# Reshaping a minibinder against NolR

The surface in question belongs to NolR, a nodulation-like protein from Rhizobium. It brings helices and loops from the early part of the chain together with a helix near the end, and a helical minibinder of 93 residues lies across them.

Target sequence: MNNQSSAAPSPETNAFDNEANFLSAMGNAKRLHILHLLAEGEMSVSVLADEVGLSQSSTSQHLAILREQELVQTRRAAQTIYYSLQSAAATAMLDTLAEIFGWHPRSPVERVRAVGA

Starting binder: SNDENFKIGLAFLLLGLTLIRKRLAAAGGEGAEFAEELSKIRDKLVEAVKSGASREEIRSYIDEAGEVVSKTSEEAMEFFEIVVELFEKIANQ

At the outset, the binder's first helix runs from target Phe101 and Ile100, past Met93 and Leu23, to Phe16. Its fourth helix covers target Phe16 through Gly27, and Arg42 on its second helix pairs with target Glu99.

All structures and outcomes here are computed, with each change judged by how a predicted interface responds, and nothing is measured. Every substitution is in the binder, and each mutant is compared with the parent, the best design up to that point.

## L86A and Q93Y

With L86A and Q93Y, the mutant comes out far behind in the prediction. In the parent, binder Leu86 rests on target Leu23 and Gly27, while Gln93 only grazes target Ala29. The mutant has no reliable placement to inspect. Alanine may leave a gap in the hydrophobic packing, though the new tyrosine could also contribute.

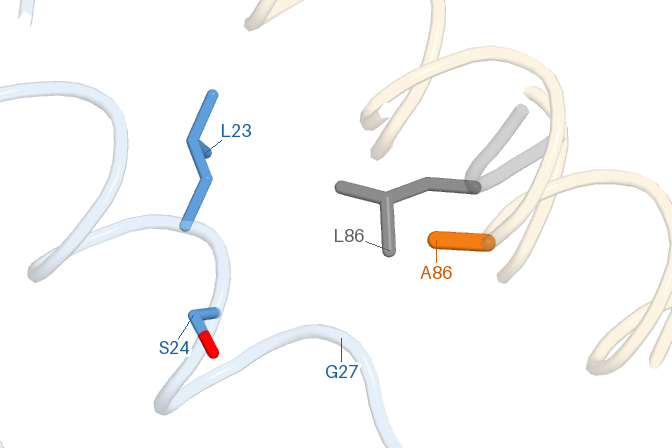
L86A beside target Leu23, Ser24 and Gly27, with the old side chain gray, the new one orange and the target's residues blue. These views use one predicted model apiece and draw its polar contacts as dashes; the text counts only contacts that most of the models share.

## E4F, L15K, R42H and E75V

Combining E4F, L15K, R42H and E75V puts the design far behind, with no dependable pose. Binder Leu15 normally packs against target Leu23 and Met93, where lysine would bring a charge among oily side chains. Histidine, shorter than arginine and mostly neutral, is unlikely to preserve the salt bridge to target Glu99. Binder Glu4 and Glu75 make only glancing contacts in the parent, so the other substitutions are the likelier causes.

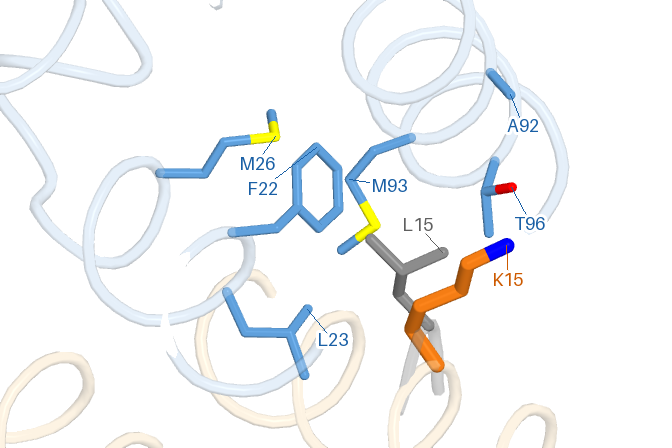
L15K among target Phe22, Leu23, Met26, Ala92, Met93 and Thr96.

## E75D and F79W

The pair E75D and F79W also finishes far behind. Binder Phe79 fits against target Phe16, Glu19, Ala20 and Leu23, and tryptophan's larger ring may not suit that space. Binder Glu75 just brushes target Phe16. Without a trustworthy model of the mutant complex, crowding remains a guess.

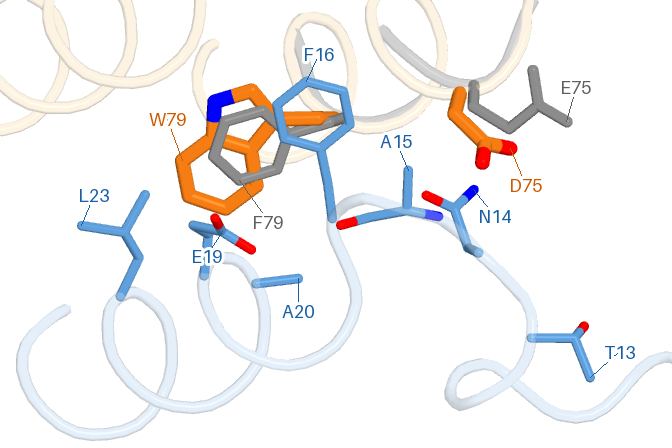
F79W and E75D laid onto the parent's pose, near target Asn14, Phe16, Glu19, Ala20 and Leu23.

## F34Y and L86I

F34Y with L86I comes out far ahead in the prediction, and this mutant becomes the parent. Binder position 34 has no consistent contact with the target as either residue. Ile86 keeps target Leu23 but lets go of Gly27, and elsewhere binder Leu14 gains target Thr96.

Isoleucine retains the hydrophobic bulk that alanine lacks, and its different branching may seat the helix better. Tyr34 could instead act through the binder's own fold. These modest contact changes do not account for so large a gain.

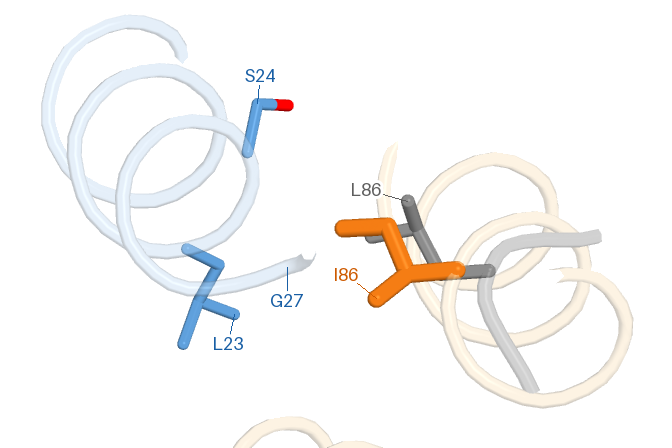
L86I next to target Leu23, Ser24 and Gly27.

## L10Q, F12M and R42M

Together, L10Q, F12M and R42M fall behind the new parent. Binder Met12 keeps target Leu23, Met26, Gly27 and Leu32, but misses Met93, which the phenylalanine reaches. Met42 is uncharged and loses the salt bridge to target Glu99. Position 10 stays peripheral, its light touch moving from target Ile100 to Phe101. Other contacts along the first helix are traded, and either the missing ring or the missing charge could explain the decline.

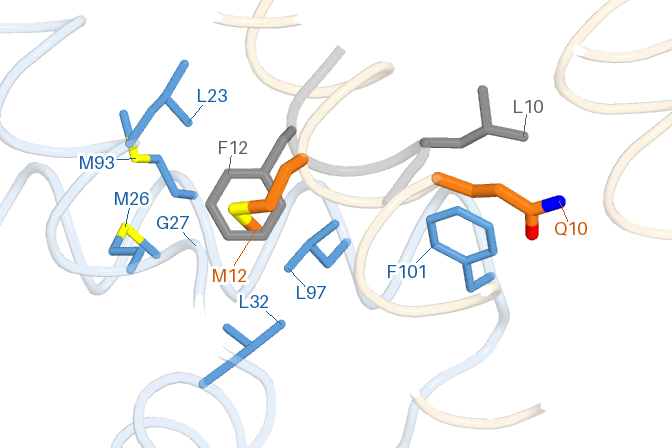
F12M and L10Q with target Leu23, Met26, Gly27, Leu32, Met93, Leu97 and Phe101.

## E4P, I8V, E75D and I82V

The prediction places the mutant carrying E4P, I8V, E75D and I82V far behind. Binder Pro4 gives up the glutamate's packing on target Phe101. Val8 only skims target Leu32 and Phe101, whereas isoleucine packs against Leu97 and Phe101, and Val82 loosens its contact with target Ala20. Asp75 keeps the backbone hydrogen bond to target Asn14 and adds packing and a hydrogen bond at Ala15. Thinner packing in several places seems to outweigh that addition.

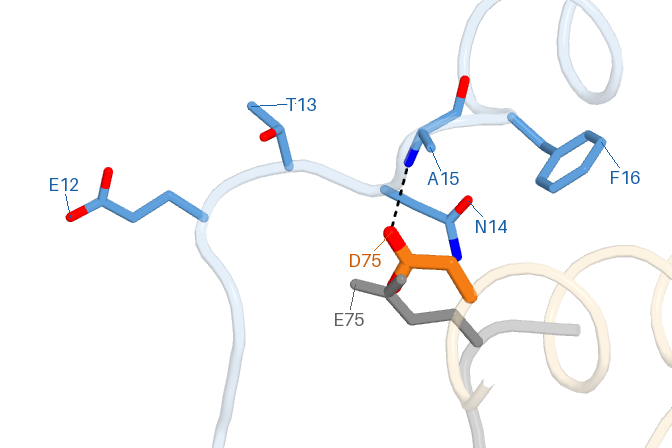
E75D beside target Glu12, Thr13, Asn14, Ala15 and Phe16.

## E4M, G16L, K50Y and E75N

E4M, G16L, K50Y and E75N leave the design far behind and without a credible pose. Binder Gly16 sits just within reach of target Leu23, so leucine may wedge the surfaces apart. The other substitutions alter binder Glu4 against target Phe101, Lys50 near target Glu99 and Ile100, and Glu75 against target Asn14. Their effects cannot be separated.

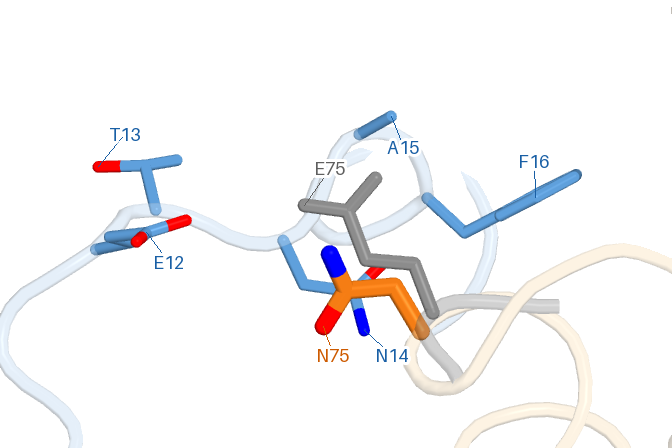
E75N laid onto the parent's pose, near target Thr13, Asn14, Ala15 and Phe16.

## L19I and K89E

When L19I is joined by K89E, the result is far behind the parent. Binder Ile19 keeps target Glu19 and exchanges Phe22 for Phe16. Glu89 comes lightly against target Gly27 and Asn28, where lysine has no steady contact. Farther away, binder Lys7, Ile8 and Val46 lose target Ile100, Phe101 and Glu99, respectively. That end of the interface appears to loosen, but the contacts do not show which substitution is responsible.

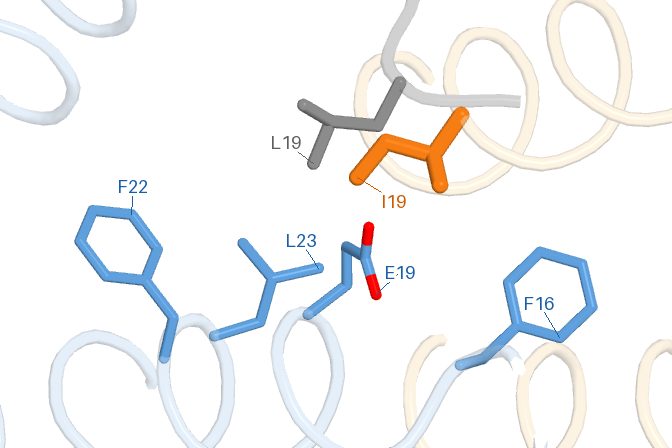
L19I near target Phe16, Glu19, Phe22 and Leu23.

## V49I, E78Y and I90V

V49I, E78Y and I90V bring the mutant out ahead, and all are carried forward. Binder position 49 still grazes target Ile100, and Val90 packs on target Gly27 as isoleucine does. Tyr78 gives up the glutamate's hydrogen bond to target Asn14, which suggests that this bond is dispensable. The contacts offer no clear reason for the improvement.

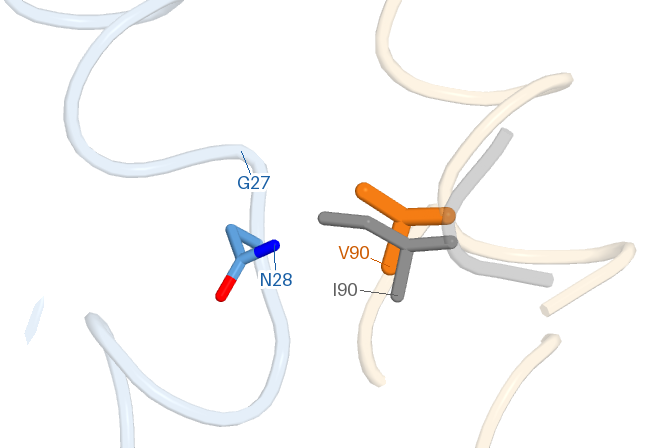
I90V facing target Gly27 and Asn28.

## I8F and R42I

For I8F with R42I, the prediction is far behind, and the binder finds no convincing position. The parent's Ile8 packs against target Leu97 and Phe101, a space that may be too tight for a rigid ring. Isoleucine at binder position 42 cannot form the salt bridge to target Glu99, which is an equally plausible cause.

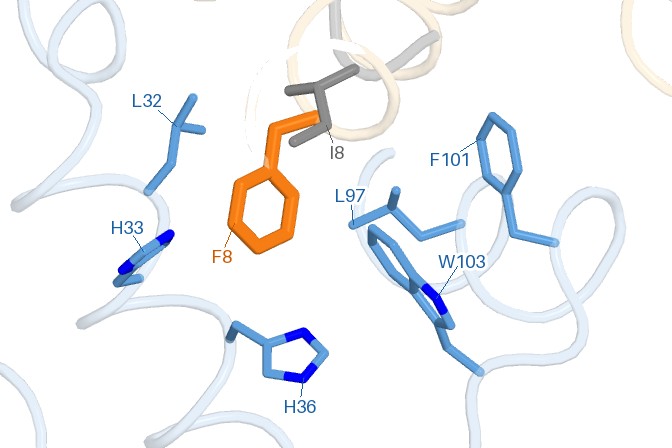
I8F among target Leu32, His33, His36, Leu97, Phe101 and Trp103.

## K7N, L19D and A76V

The set K7N, L19D and A76V lands far behind, again with an uncertain pose. Binder Lys7 lies along target Ile100 and Phe101, and asparagine lacks its long hydrocarbon stem. Leu19 packs on target Glu19 and Phe22, so aspartate would remove that packing and set like charges together. Valine may also crowd target Phe16, which meets binder Ala76.

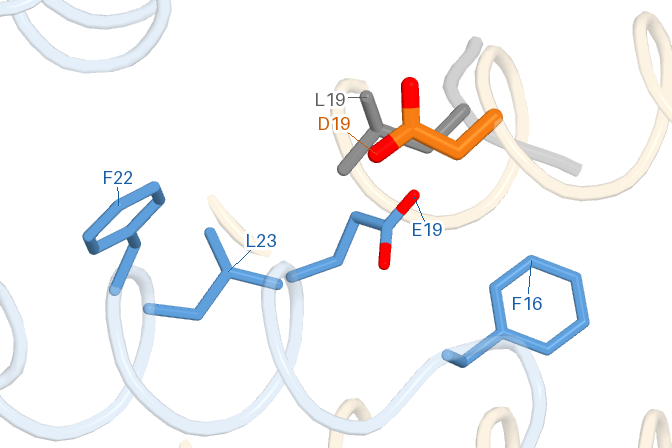
L19D near target Phe16, Glu19, Phe22 and Leu23.

## D3E, L10A and L19I

D3E, L10A and L19I come out about level, so the parent stays. Binder position 3 remains clear of the target, and Ala10 grazes target Ile100 much as leucine does. Ile19 adds target Phe16 while keeping Glu19 and Phe22. Binder Arg23 loses its packing on target Ala15, and Lys50 swaps a hydrogen bond to the backbone of target Glu99 for packing on Ile100.

Isoleucine is evidently tolerable at position 19. This casts suspicion on K89E in the earlier pairing, although the parent has changed since.

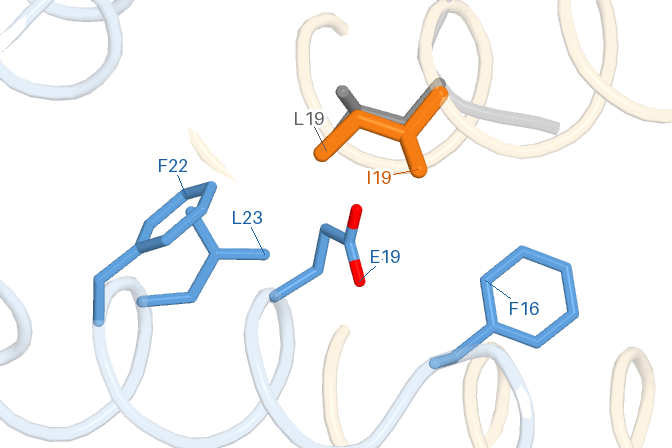
L19I with target Phe16, Glu19, Phe22 and Leu23.

## R42D and E75A

With R42D and E75A, the design drops far behind. Binder Asp42 loses the salt bridge and carries the same charge as target Glu99. Ala75 makes a backbone hydrogen bond to target Asn14 in place of the glutamate's packing. Binder Ile8, Leu14 and Leu15 lose target Phe101, Thr96 and Ala92, respectively, although Ala11 and Ile49 pick up Phe101. The charge reversal plausibly unsettles this region, but it is not tested alone.

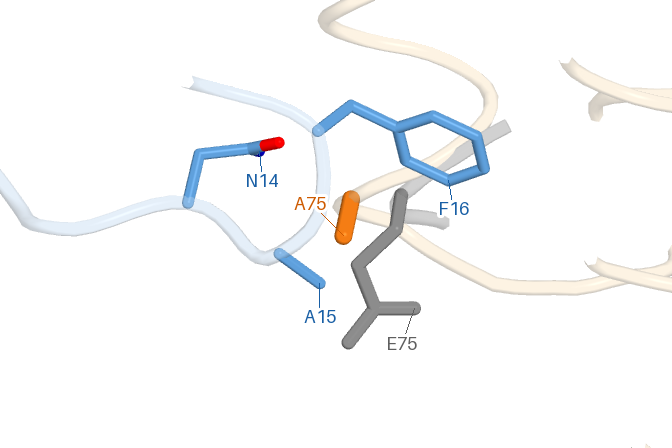
E75A beside target Asn14, Ala15 and Phe16.

## L10F, R23M and I82W

The mutant with L10F, R23M and I82W trails far behind, with no reliable complex. In the parent, binder Arg23 forms a salt bridge with target Glu19, hydrogen-bonds to the backbone of Ala15 and packs on Ala15 and Phe16. Methionine could imitate only the packing. Tryptophan may also be too large where binder Ile82 meets target Ala20, while Phe10 adds bulk near target Ile100.

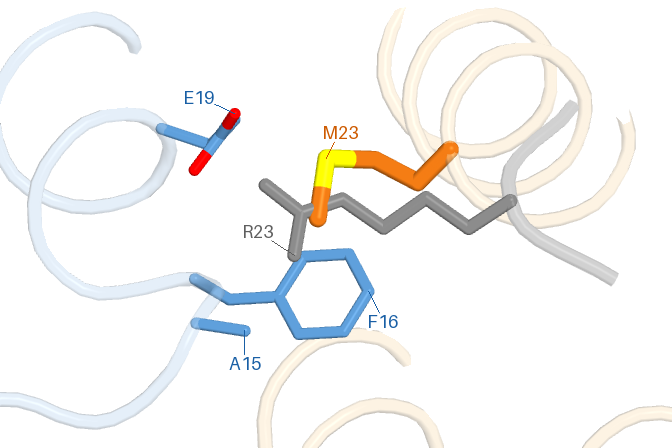
R23M near target Ala15, Phe16 and Glu19.

## A76E, F79Y and K89R

A76E, F79Y and K89R come out far behind in the prediction, which settles on no firm pose. Binder Glu76 would put a longer, charged side chain against target Phe16, and Tyr79 would add a hydroxyl to a closely packed ring. Lys89 hydrogen-bonds to the backbone of target Gly27 in this parent. Arginine could in principle do likewise, making it the least obvious cause.

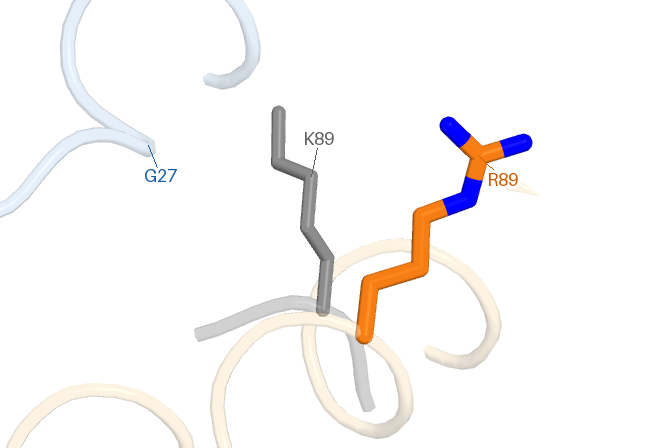
K89R laid onto the parent's pose, beside target Gly27.

## L14F and L15E

Pairing L14F with L15E sends the design far behind. Binder Phe14 keeps target Ile100 but loses Thr96, and Glu15 keeps target Met93 but loses Leu23 and Ala92. Other contacts disappear too, including the salt bridge from binder Arg42 to target Glu99. Both lysine and glutamate at position 15 have now appeared in mutants that fall far back, consistent with a site where burying either charge is costly.

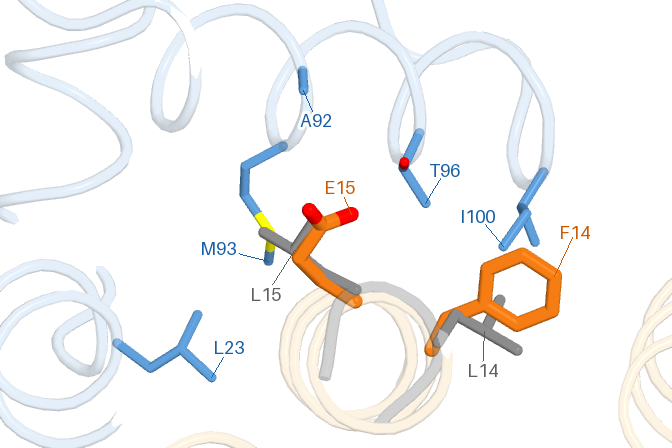
L15E and L14F against target Leu23, Ala92, Met93, Thr96 and Ile100.

## R42L and F79P

R42L plus F79P ends up far behind, and the binder shifts on the target. Binder Leu42 makes no lasting contact. Pro79 keeps target Phe16 and Ala20 but loses Glu19 and Leu23, and proline may also distort the fourth helix. The first helix rearranges its contacts as well, with binder Phe12 leaving target Met93 and Leu14 leaving Ile100.

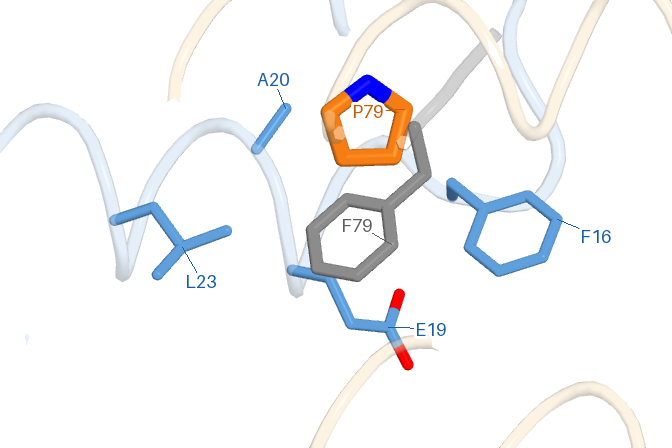
F79P near target Phe16, Glu19, Ala20 and Leu23.

## L13P, L19I, K50R and A53K

With L13P, L19I, K50R and A53K, the mutant comes out ahead and replaces the parent. Binder positions 13 and 53 have no steady target contact before or after. Ile19 trades target Phe22 for Phe16, and Arg50 hydrogen-bonds to the backbone of target Phe101, whereas lysine reaches that of Glu99. Binder Ala11 gains target Met93 and Thr96.

The first helix may be sitting more closely, perhaps because proline alters its shape. No substitution can take sole credit, least of all L19I, which has now accompanied a loss, a tie and a gain.

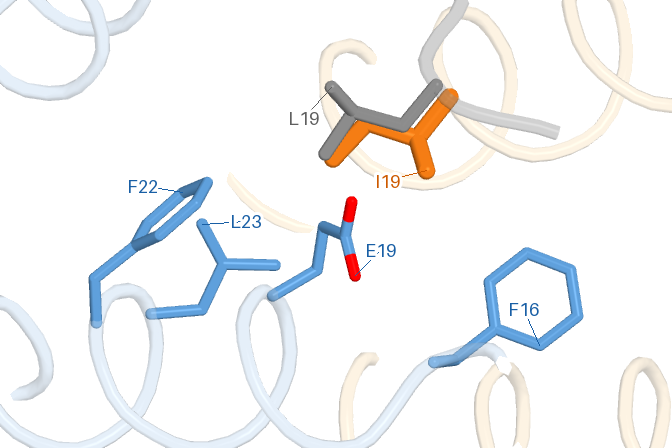
L19I alongside target Phe16, Glu19, Phe22 and Leu23.

## The resulting design

This last mutant is the best overall, far ahead of the start and with a confidently predicted interface. It carries L13P, L19I, F34Y, V49I, K50R, A53K, E78Y, L86I and I90V.

Final binder: SNDENFKIGLAFPLLGLTIIRKRLAAAGGEGAEYAEELSKIRDKLVEAIRSGKSREEIRSYIDEAGEVVSKTSEEAMYFFEIVVEIFEKVANQ

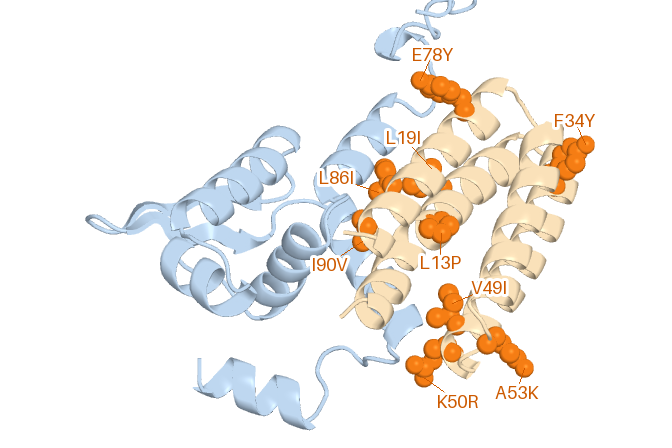
The whole final complex, with the target pale blue, the binder pale orange and side chains that differ from the start as orange spheres.

## What NolR wants from a binder

The predictions favor a closely fitted hydrophobic face on the binder's first helix. Ile8 meets target Leu32 and Phe101, Phe12 spans target Leu23, Met26, Gly27, Leu32 and Met93, and Leu14 and Leu15 together cover target Leu23, Ala92, Met93, Thr96 and Ile100. Small Ala11 fits between them, and leucine or isoleucine serves at position 19.

On the fourth helix, the favored arrangement is Ala76 against target Phe16, phenylalanine at 79, isoleucine at 86 against target Leu23, and Val90 over target Gly27. Around this core, binder Arg23 and Arg42 pair with target Glu19 and Glu99, Arg50 reaches the target backbone, and Glu75 lies against target Asn14. Every mutant replacing Arg42, Glu75 or Phe79 comes out behind.

Because substitutions always arrive in groups, these preferences are inferences. The predictions argue against charge at binder position 15, aspartate at 19, loss of the salt-bridging arginines, extra bulk at 16 or 76, and resizing the side chains at 8, 79 or 82.